# Side-chain swaps in a minibinder against an MmcQ/YjbR family protein

Target sequence: MDIVELRELCLSFPHTTEEFPFDETTLVFKVFNKMFCCTDIMPFEWIAVKCDPDWAIELREKYPEITSAYHFNKKYWNGINMHGTLSDKFIEELIEHSYREVIQKLPKSFVKENFPEFSLTESNRGK

Starting binder sequence: MSREERRRERRIRSLAELFVKPLKKSISDGNLDKAVEFLRFILAQLSPKEREMFFALVGKMLKQ

A model of the two together, with the target as the first chain:
């Protein structure tokens, strides 16, 4: 997965924007102004993504490509080496997970109105 | 236009969109070493034909 493929994936998520908030090379993807993915566009060696804190620990133990994220809260953020052996599909799953983690922290009525697909997947159907 | 040609065009457009603002800022700030660094990184990924399309797209974006 290269920088263009990452950008296309992140922008495919509803209500996602991109910006360079810190300098010319640090690209950030946000959903409703909340960051879910951060990288350097050049040389594009890593991405930082949000993760469930328990799963983040498991991922860092299992995959050498996954570490605590540099300059981020290490409890909630992982760094992913983009030049390792992780599949594009698995990296996509980790990015989607980050997007979902950010959305679940938004006010529930706002999520229900703007992300109806998450409301359907959240329900325990009939409860 | 073939499926592969459409994919290639989308990729080049995405590169132009991604780098036009960093390029513009580097030039505006007088940081020409950084602007050259961006261009070398981008052009290393592109064929001569793809470079022509990239510069055409960036040229249009800079005129806006």
């Amino acid at each position: 997965m290269d920088i263009v493929e990452l950008r296309e994936l992140c922008l495919s998520f509803p209500h996602t924007t991109e910006e360079f908030p810190f300098d010319e090379t640090t690209l950030v993807f946000k959903v409703f102004n909340k960051m879910f993915c951060c990288t350097d566009i050049m040389p594009f060696e890593w991405i930082a993504v949000k993760c469930d804190p328990d799963w983040a620990i498991e991922l860092r133990e299992k995959y050498p490509e996954i570490t605590s994220a540099y300059h981020f809260n290490k409890k909630y953020w992982n760094g992913i080496n983009m030049h390792g052996t992780l599949s594009d599909k698995f990296i996509e799953e980790l990015i989607e997970h980050s997007y979902r983690e950010v959305i679940q922290k938004l006010p529930k009525s706002f999520v229900k109105e703007n992300f109806p697909e998450f409301s359907l997947t959240e329900s325990n159907r009939g409860k | 236009m073939s499926r592969e040609e459409r994919r290639r065009e989308r990729r080049i457009r995405s590169l132009a969109e991604l780098f036009v603002k960093p390029l513009k800022k580097s030039i505006s700030d007088g940081n020409l070493d950084k602007a050259v660094e961006f261009l070398r990184f981008i052009l290393a990924q592109l064929s001569p034909k793809e470079r022509e399309m990239f510069f055409a797209l960036v040229g249009k974006m800079l005129k806006q």

The target is a putative DNA-binding protein of the MmcQ/YjbR family from Butyricimonas faecihominis. Its site combines a helical stretch (Ile3, Val4 and Arg7, preceded by Asp2), an acidic loop running from Phe20 to Thr25, and a hydrophobic loop bearing Ile41, Met42 and Pro43. The 64-residue binder lays helix 1 across the site, while helix 2 meets the two loops.

All structures and outcomes here are computed predictions, not measurements. Each mutant is compared with the template, the best design up to that point, and swaps always refer to the binder.

## K21G

Binder Lys21, in helix 1, makes no lasting contact with the target. Following K21G, the complex is predicted to be more stable, and this mutant becomes the template. Gly21 makes no contact either, but binder Asp29 no longer sits close to target Glu24. Relief of that repulsion may contribute, although the link is indirect.

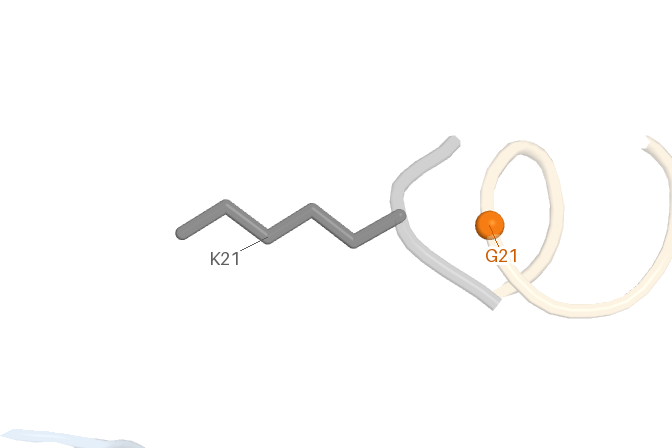
The K21G swap, with the old side chain gray and the new residue orange; target residues, blue in other close-ups, are too distant to appear. Throughout, dashed lines are the polar contacts of just the one model drawn; the description keeps to bonds found in a majority of the models.

## S14D and L18F

In helix 1, Ser14 touches target Val4 and hydrogen-bonds to Arg7, while binder Leu18 rests against target Ile3 and Arg7. The pair of swaps is a large predicted regression from the template. The mutant cannot be placed reliably on the target. Phenylalanine may be too bulky here, or aspartate poorly suited to lie beside a valine.

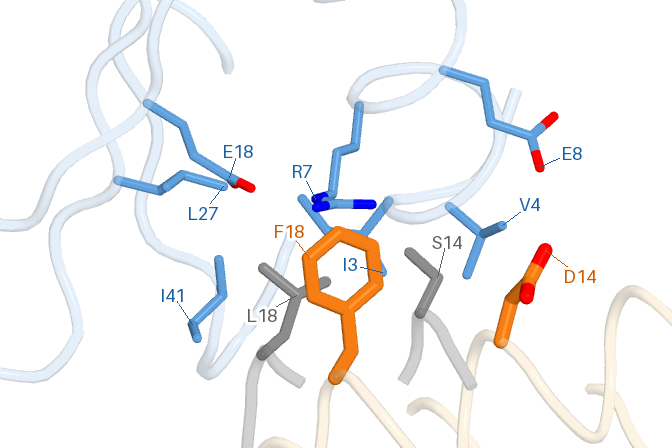
S14D and L18F near target Ile3, Val4, Arg7 and Glu8.

## R11N and E17R

Two helix 1 residues form salt bridges: Arg11 with target Asp2, and Glu17 with target Arg7. Arg11 also leans on target Val4. All told, the R11N/E17R mutant is predicted to bind far more weakly. It docks differently, with Arg17 taking over target Asp2 and Val4, and Asn11 meeting target Met42. The original charge pattern probably helps set the register of the helix.

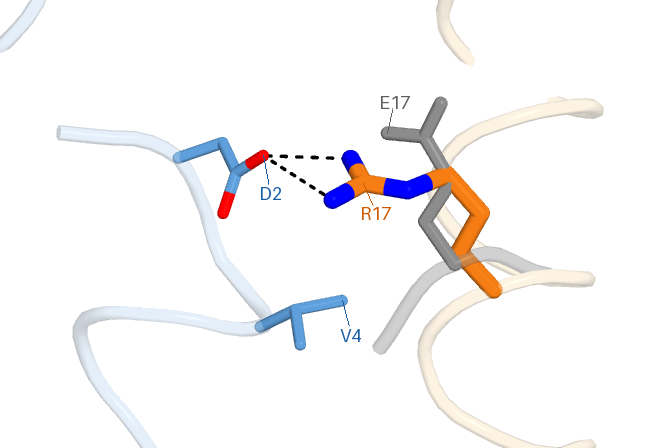
E17R beside target Asp2 and Val4, with the old binder superposed on the new pose.

## L23Y and S47N

Neither binder Leu23, in helix 1, nor Ser47, in a loop, steadily touches the target. With L23Y and S47N, the modelled hold of the binder loosens sharply. The new residues also stay off the target, yet binder Phe19 loses target Ile41 and Met42, Phe38 loses target Thr25, and Asp29 again approaches target Glu24. New contacts from binder Pro22 and Lys25 to the acidic loop do not compensate. Altered packing within the binder may be responsible.

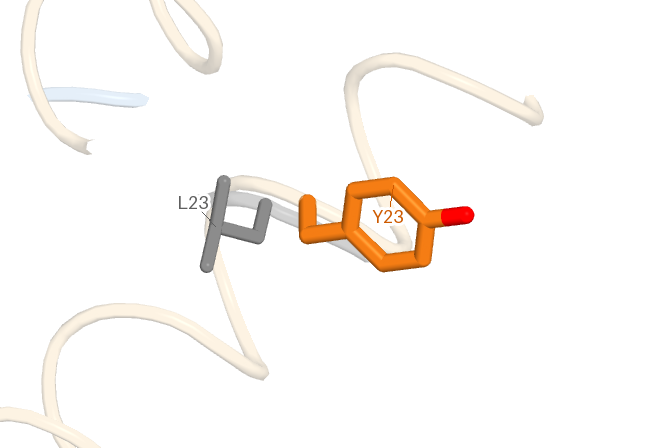
L23Y, with the old binder superposed on the new pose and no target residue near enough to draw.

## R11W

This swap replaces only Arg11, the partner of target Asp2 and Val4. Checked in silico, R11W looks like a major downgrade. Tryptophan still covers Val4 and hydrogen-bonds to Asp2, but the salt bridge is gone, which suggests that the charge matters. Binder Phe19 also leaves the hydrophobic loop, and Asp29 returns to the vicinity of target Glu24.

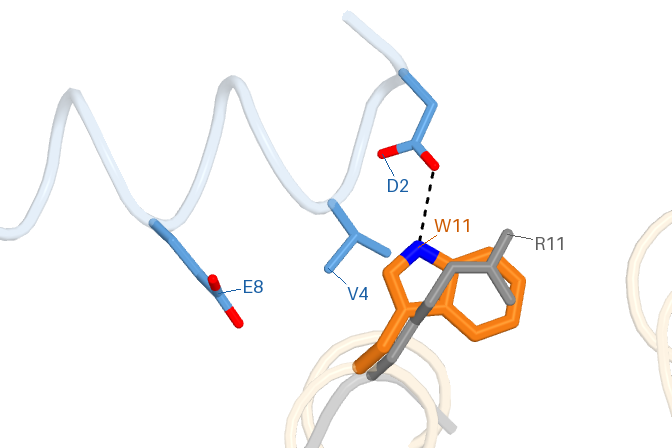
R11W beside target Asp2, Val4 and Glu8.

## L15E and F41I

Leu15, in helix 1, lies against target Val4, and Phe41, in helix 2, against target Met42 and Pro43. Carrying L15E and F41I, the binder is expected to attach much less firmly. No dependable docking emerges. A charge at one nonpolar contact and a smaller side chain at another could each be costly.

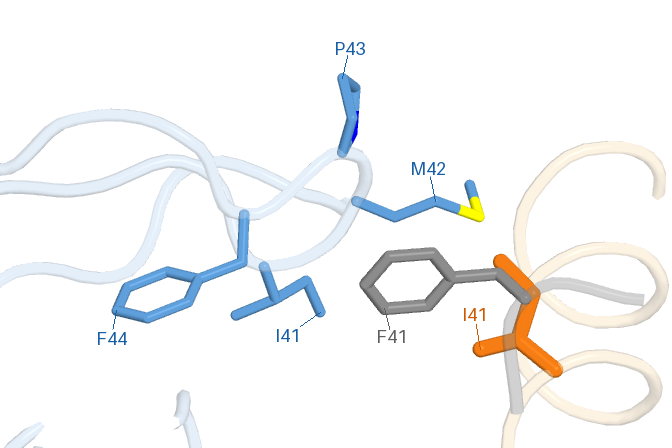
F41I near target Ile41, Met42, Pro43 and Phe44.

## E17A and L18Q

Binder Glu17 and Leu18 both engage target Arg7, and the leucine also reaches target Ile3. Following E17A and L18Q, the computed complex is far less stable. Its arrangement is uncertain. Alanine cannot form the salt bridge and glutamine is more polar than leucine, so the arginine plausibly loses both its counter-charge and its nonpolar cover.

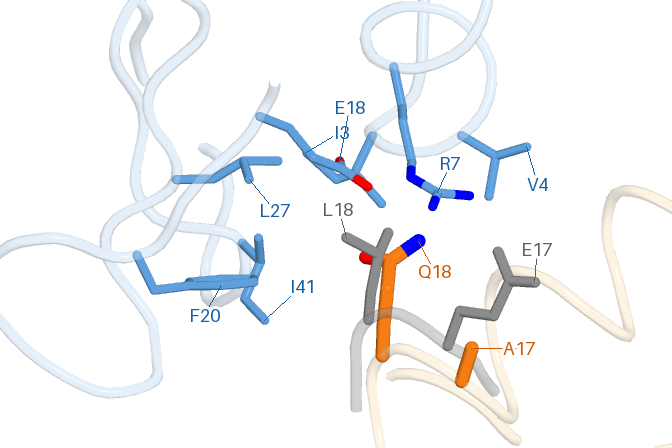
E17A and L18Q, overlaid on the earlier pose, near target Ile3, Val4 and Arg7.

## P22E and K34H

Pro22, in helix 1, sits against target Glu24, while Lys34, in helix 2, only grazes target Met42. In the prediction, P22E with K34H is a steep regression from the template. There is no trustworthy pose to inspect. Repulsion between the new glutamate and the acidic loop is a likely cause, though the histidine may share the blame.

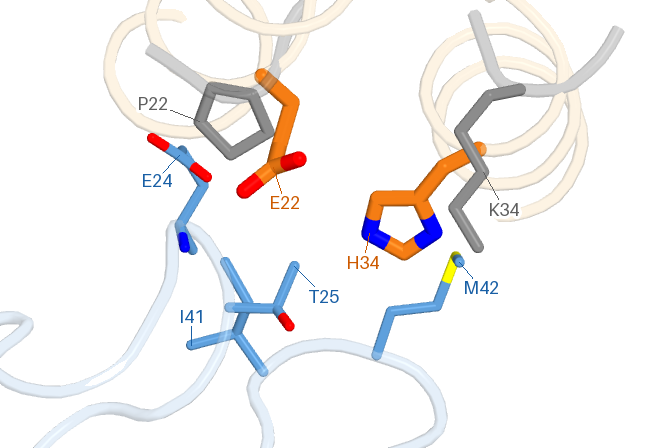
P22E and K34H, overlaid on the earlier pose, near target Glu24, Thr25, Ile41 and Met42.

## F19L

Phe19 extends from helix 1 to target Ile41 and Met42. All told, the F19L mutant is predicted to bind more weakly. Leu19 keeps no regular contact, and in helix 2 Phe38 loses target Thr25 and Phe41 loses target Pro43, while helix 1 gains contacts around the acidic loop. Leucine seems to lack the reach of the aromatic ring in this pose.

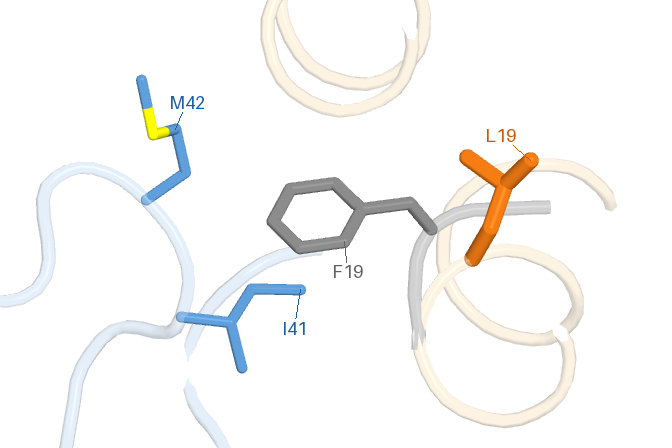
F19L beside target Ile41 and Met42.

## F41Q and M53R

Binder Phe41 covers target Met42 and Pro43, whereas Met53, in helix 3, has no steady partner on the target. With F41Q and M53R, the predicted hold loosens. Gln41 only brushes Met42, and Arg53 stays out of contact. Lost hydrophobic packing is the simplest explanation, but an effect of Arg53 on the binder's fold cannot be excluded.

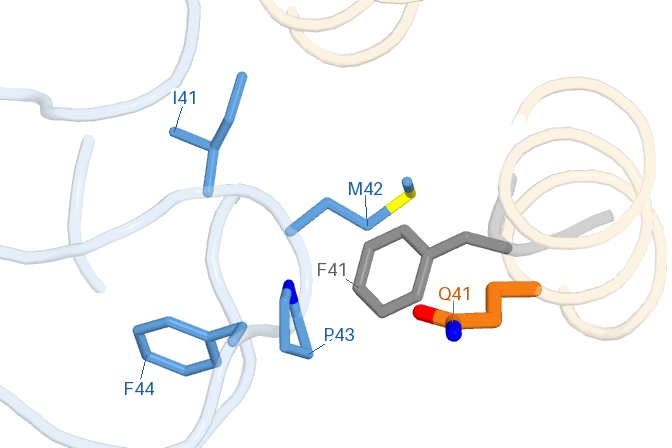
F41Q near target Ile41, Met42, Pro43 and Phe44.

## P22L and F38Y

Binder Pro22 touches target Glu24, and Phe38, in helix 2, touches target Thr25 and Met42. Checked in silico, P22L with F38Y looks like an upgrade, and both swaps join K21G in the template.

The pose shifts. Leu22 spans target Phe20, Glu24 and Ile41, Tyr38 lies on target Ile41 and Met42, and binder Lys25 gains target Phe20 and Asp23. In exchange, binder Phe19 leaves the hydrophobic loop, Ser14 leaves target Val4, and Asp29 nears target Glu24 again. Leucine probably fills the space between the loops better and suits a helix better than proline, but neither swap is tested alone.

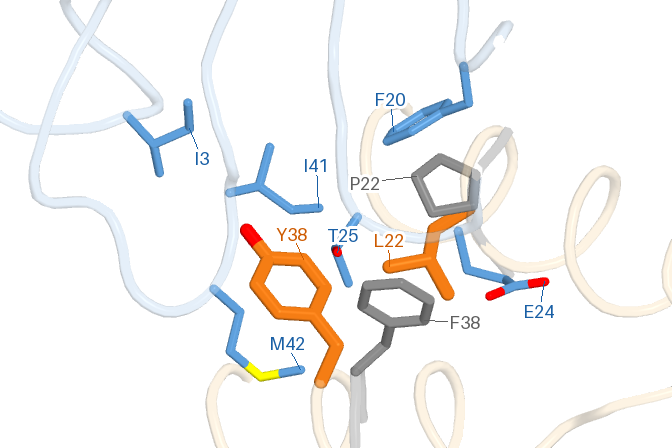
P22L and F38Y among target Phe20, Glu24, Thr25, Ile41 and Met42, with the old binder superposed on the new pose.

## S26M

Ser26, in helix 1, makes only glancing contact with target Glu24. Carrying S26M, the binder is expected to attach less firmly. Met26 merely skims target Thr25. Binder Leu22 trades target Glu24 for Thr25, and binder Lys25 gives up target Asp23 and Glu24 for a hydrogen bond to the backbone of Phe22. The longer side chain appears to disturb its neighbours while adding little itself.

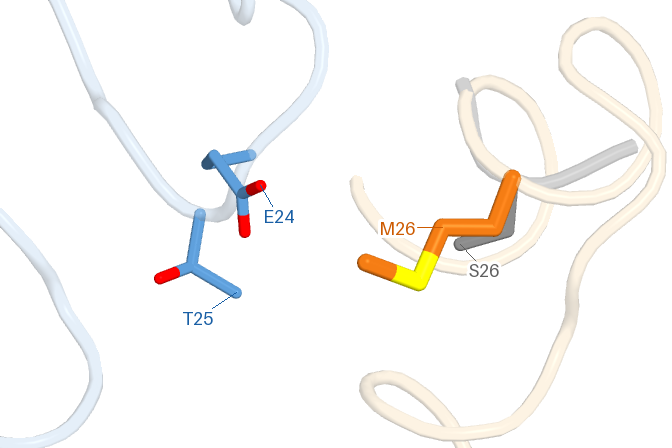
S26M beside target Glu24 and Thr25.

## E17D and E37D

Binder Glu17 pairs with target Arg7, and Glu37, in helix 2, rests on target Met42. Following E17D and E37D, the modelled complex is about equally stable, and the template is kept. Both aspartates preserve these contacts, and binder Ser14 regains target Val4. A shorter acid apparently suffices at both positions.

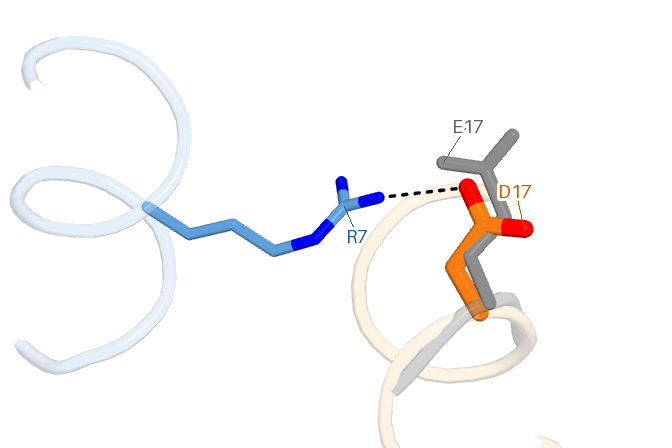
E17D beside target Arg7.

## L18K and K25E

Binder Leu18 now rests on target Arg7, and Lys25, further along helix 1, on target Phe20, Asp23 and Glu24. The computed result for L18K with K25E is a severe regression from the template. No well-defined complex results. Each swap would set like charges together, lysine by the arginine and glutamate by the acidic loop, so repulsion is a reasonable inference.

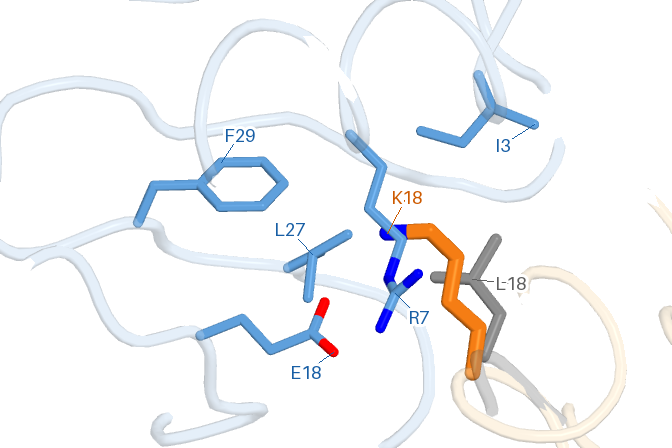
L18K, overlaid on the earlier pose, near target Ile3, Arg7, Glu18 and Leu27.

## R11V and L18E

Binder Arg11 engages target Asp2 and Val4, and Leu18 meets target Arg7. All told, the R11V/L18E mutant is predicted to bind much more weakly. Its position on the target is unresolved. Valine cannot keep the salt bridge, and any attraction of the new glutamate to Arg7 seems insufficient to offset that and the missing leucine.

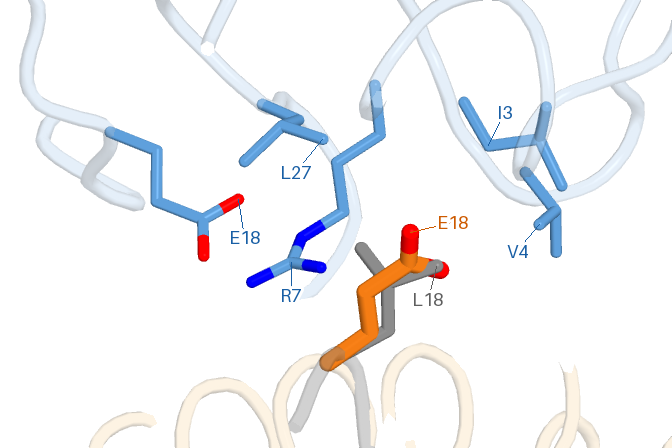
L18E, overlaid on the earlier pose, near target Ile3, Val4, Arg7, Glu18 and Leu27.

## D29H and E37V

Asp29, in helix 1, lies against the similarly charged target Glu24, and binder Glu37 touches target Met42. With D29H and E37V, the predicted hold is essentially unchanged, so neither swap is carried forward. His29 hydrogen-bonds to Glu24, binder Lys34 forms a salt bridge with the same glutamate, and Val37 keeps Met42. Binder Leu22, however, loses target Phe20, which may cancel the electrostatic gain.

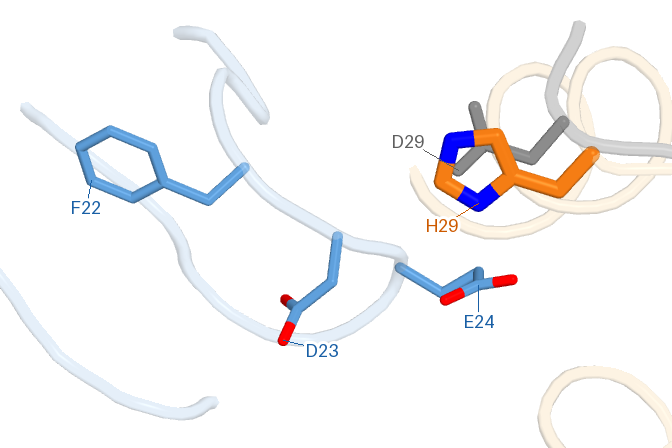
D29H beside target Phe22, Asp23 and Glu24.

## G21Y and D29Y

Binder Gly21 scarcely reaches target Phe20, and Asp29 abuts target Glu24. Checked in silico, G21Y with D29Y looks like a downgrade. The tyrosines settle on those same partners, and binder Arg10 gains a salt bridge with target Glu8. However, binder Leu22 and Lys25 both lose Phe20, and Leu22 also loses target Ile41. The added rings may displace more useful packing than they supply.

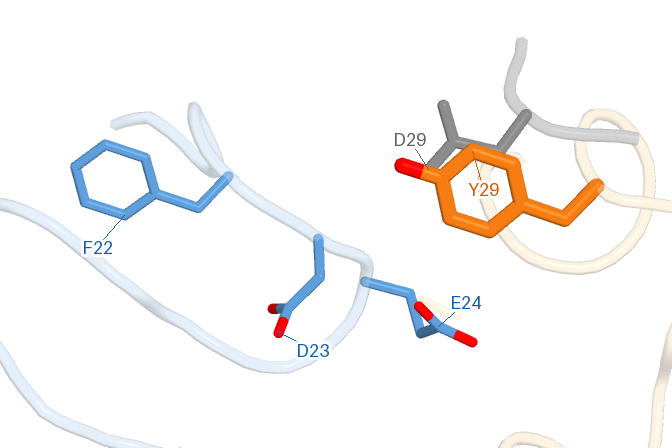
D29Y beside target Phe22, Asp23 and Glu24.

## L18A and Y38F

Binder Leu18 contacts target Arg7, and Tyr38 covers target Ile41 and Met42. Carrying L18A and Y38F, the binder is expected to attach far less firmly. It finds no convincing placement. Because earlier templates dock with Phe38, truncating the leucine is the likelier cause, although the pair does not isolate it.

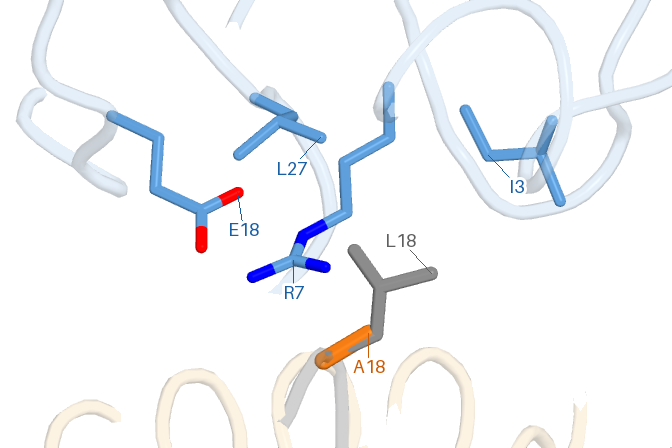
L18A, overlaid on the earlier pose, near target Ile3, Arg7, Glu18 and Leu27.

## The resulting design: K21G, P22L and F38Y

The best design overall carries K21G, P22L and F38Y. It is predicted to bind far better than the starting binder, and its interface is modelled with confidence.

Final binder sequence: MSREERRRERRIRSLAELFVGLLKKSISDGNLDKAVEYLRFILAQLSPKEREMFFALVGKMLKQ

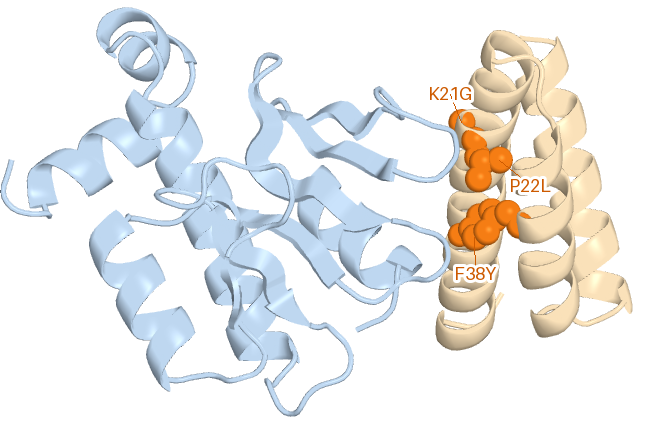
The whole final complex, with the target pale blue, the binder pale orange and the side chains that differ from the start as orange spheres.

## What the target wants from a binder

Along the target's helical stretch, the predictions favor complementary charges around nonpolar packing: arginine at binder position 11 for target Asp2, and an acid of either length at 17 for target Arg7. They also favor keeping binder Ser14, Leu15 and Leu18. Every mutant lacking Leu18 fares far worse, whether the replacement is aromatic, polar, charged or small, though each carries a second swap.

At the target's loops, the favored combination is binder Leu22 reaching between target Phe20 and Ile41, binder Tyr38 over target Ile41 and Met42, and binder Lys25 along the acidic stretch. Phenylalanines at binder positions 19 and 41 look useful before the pose shifts, although neither is among the final contacts. Glycine is preferred to lysine at 21, and position 37 appears tolerant.

The predictions argue against acids at binder positions 22 and 25, methionine at 26, and paired tyrosines at 21 and 29, with only the methionine tested alone. Adding a contact or removing a repulsion at the edge of the site brings no predicted gain in the mutants where binder Leu22 also loses part of its packing.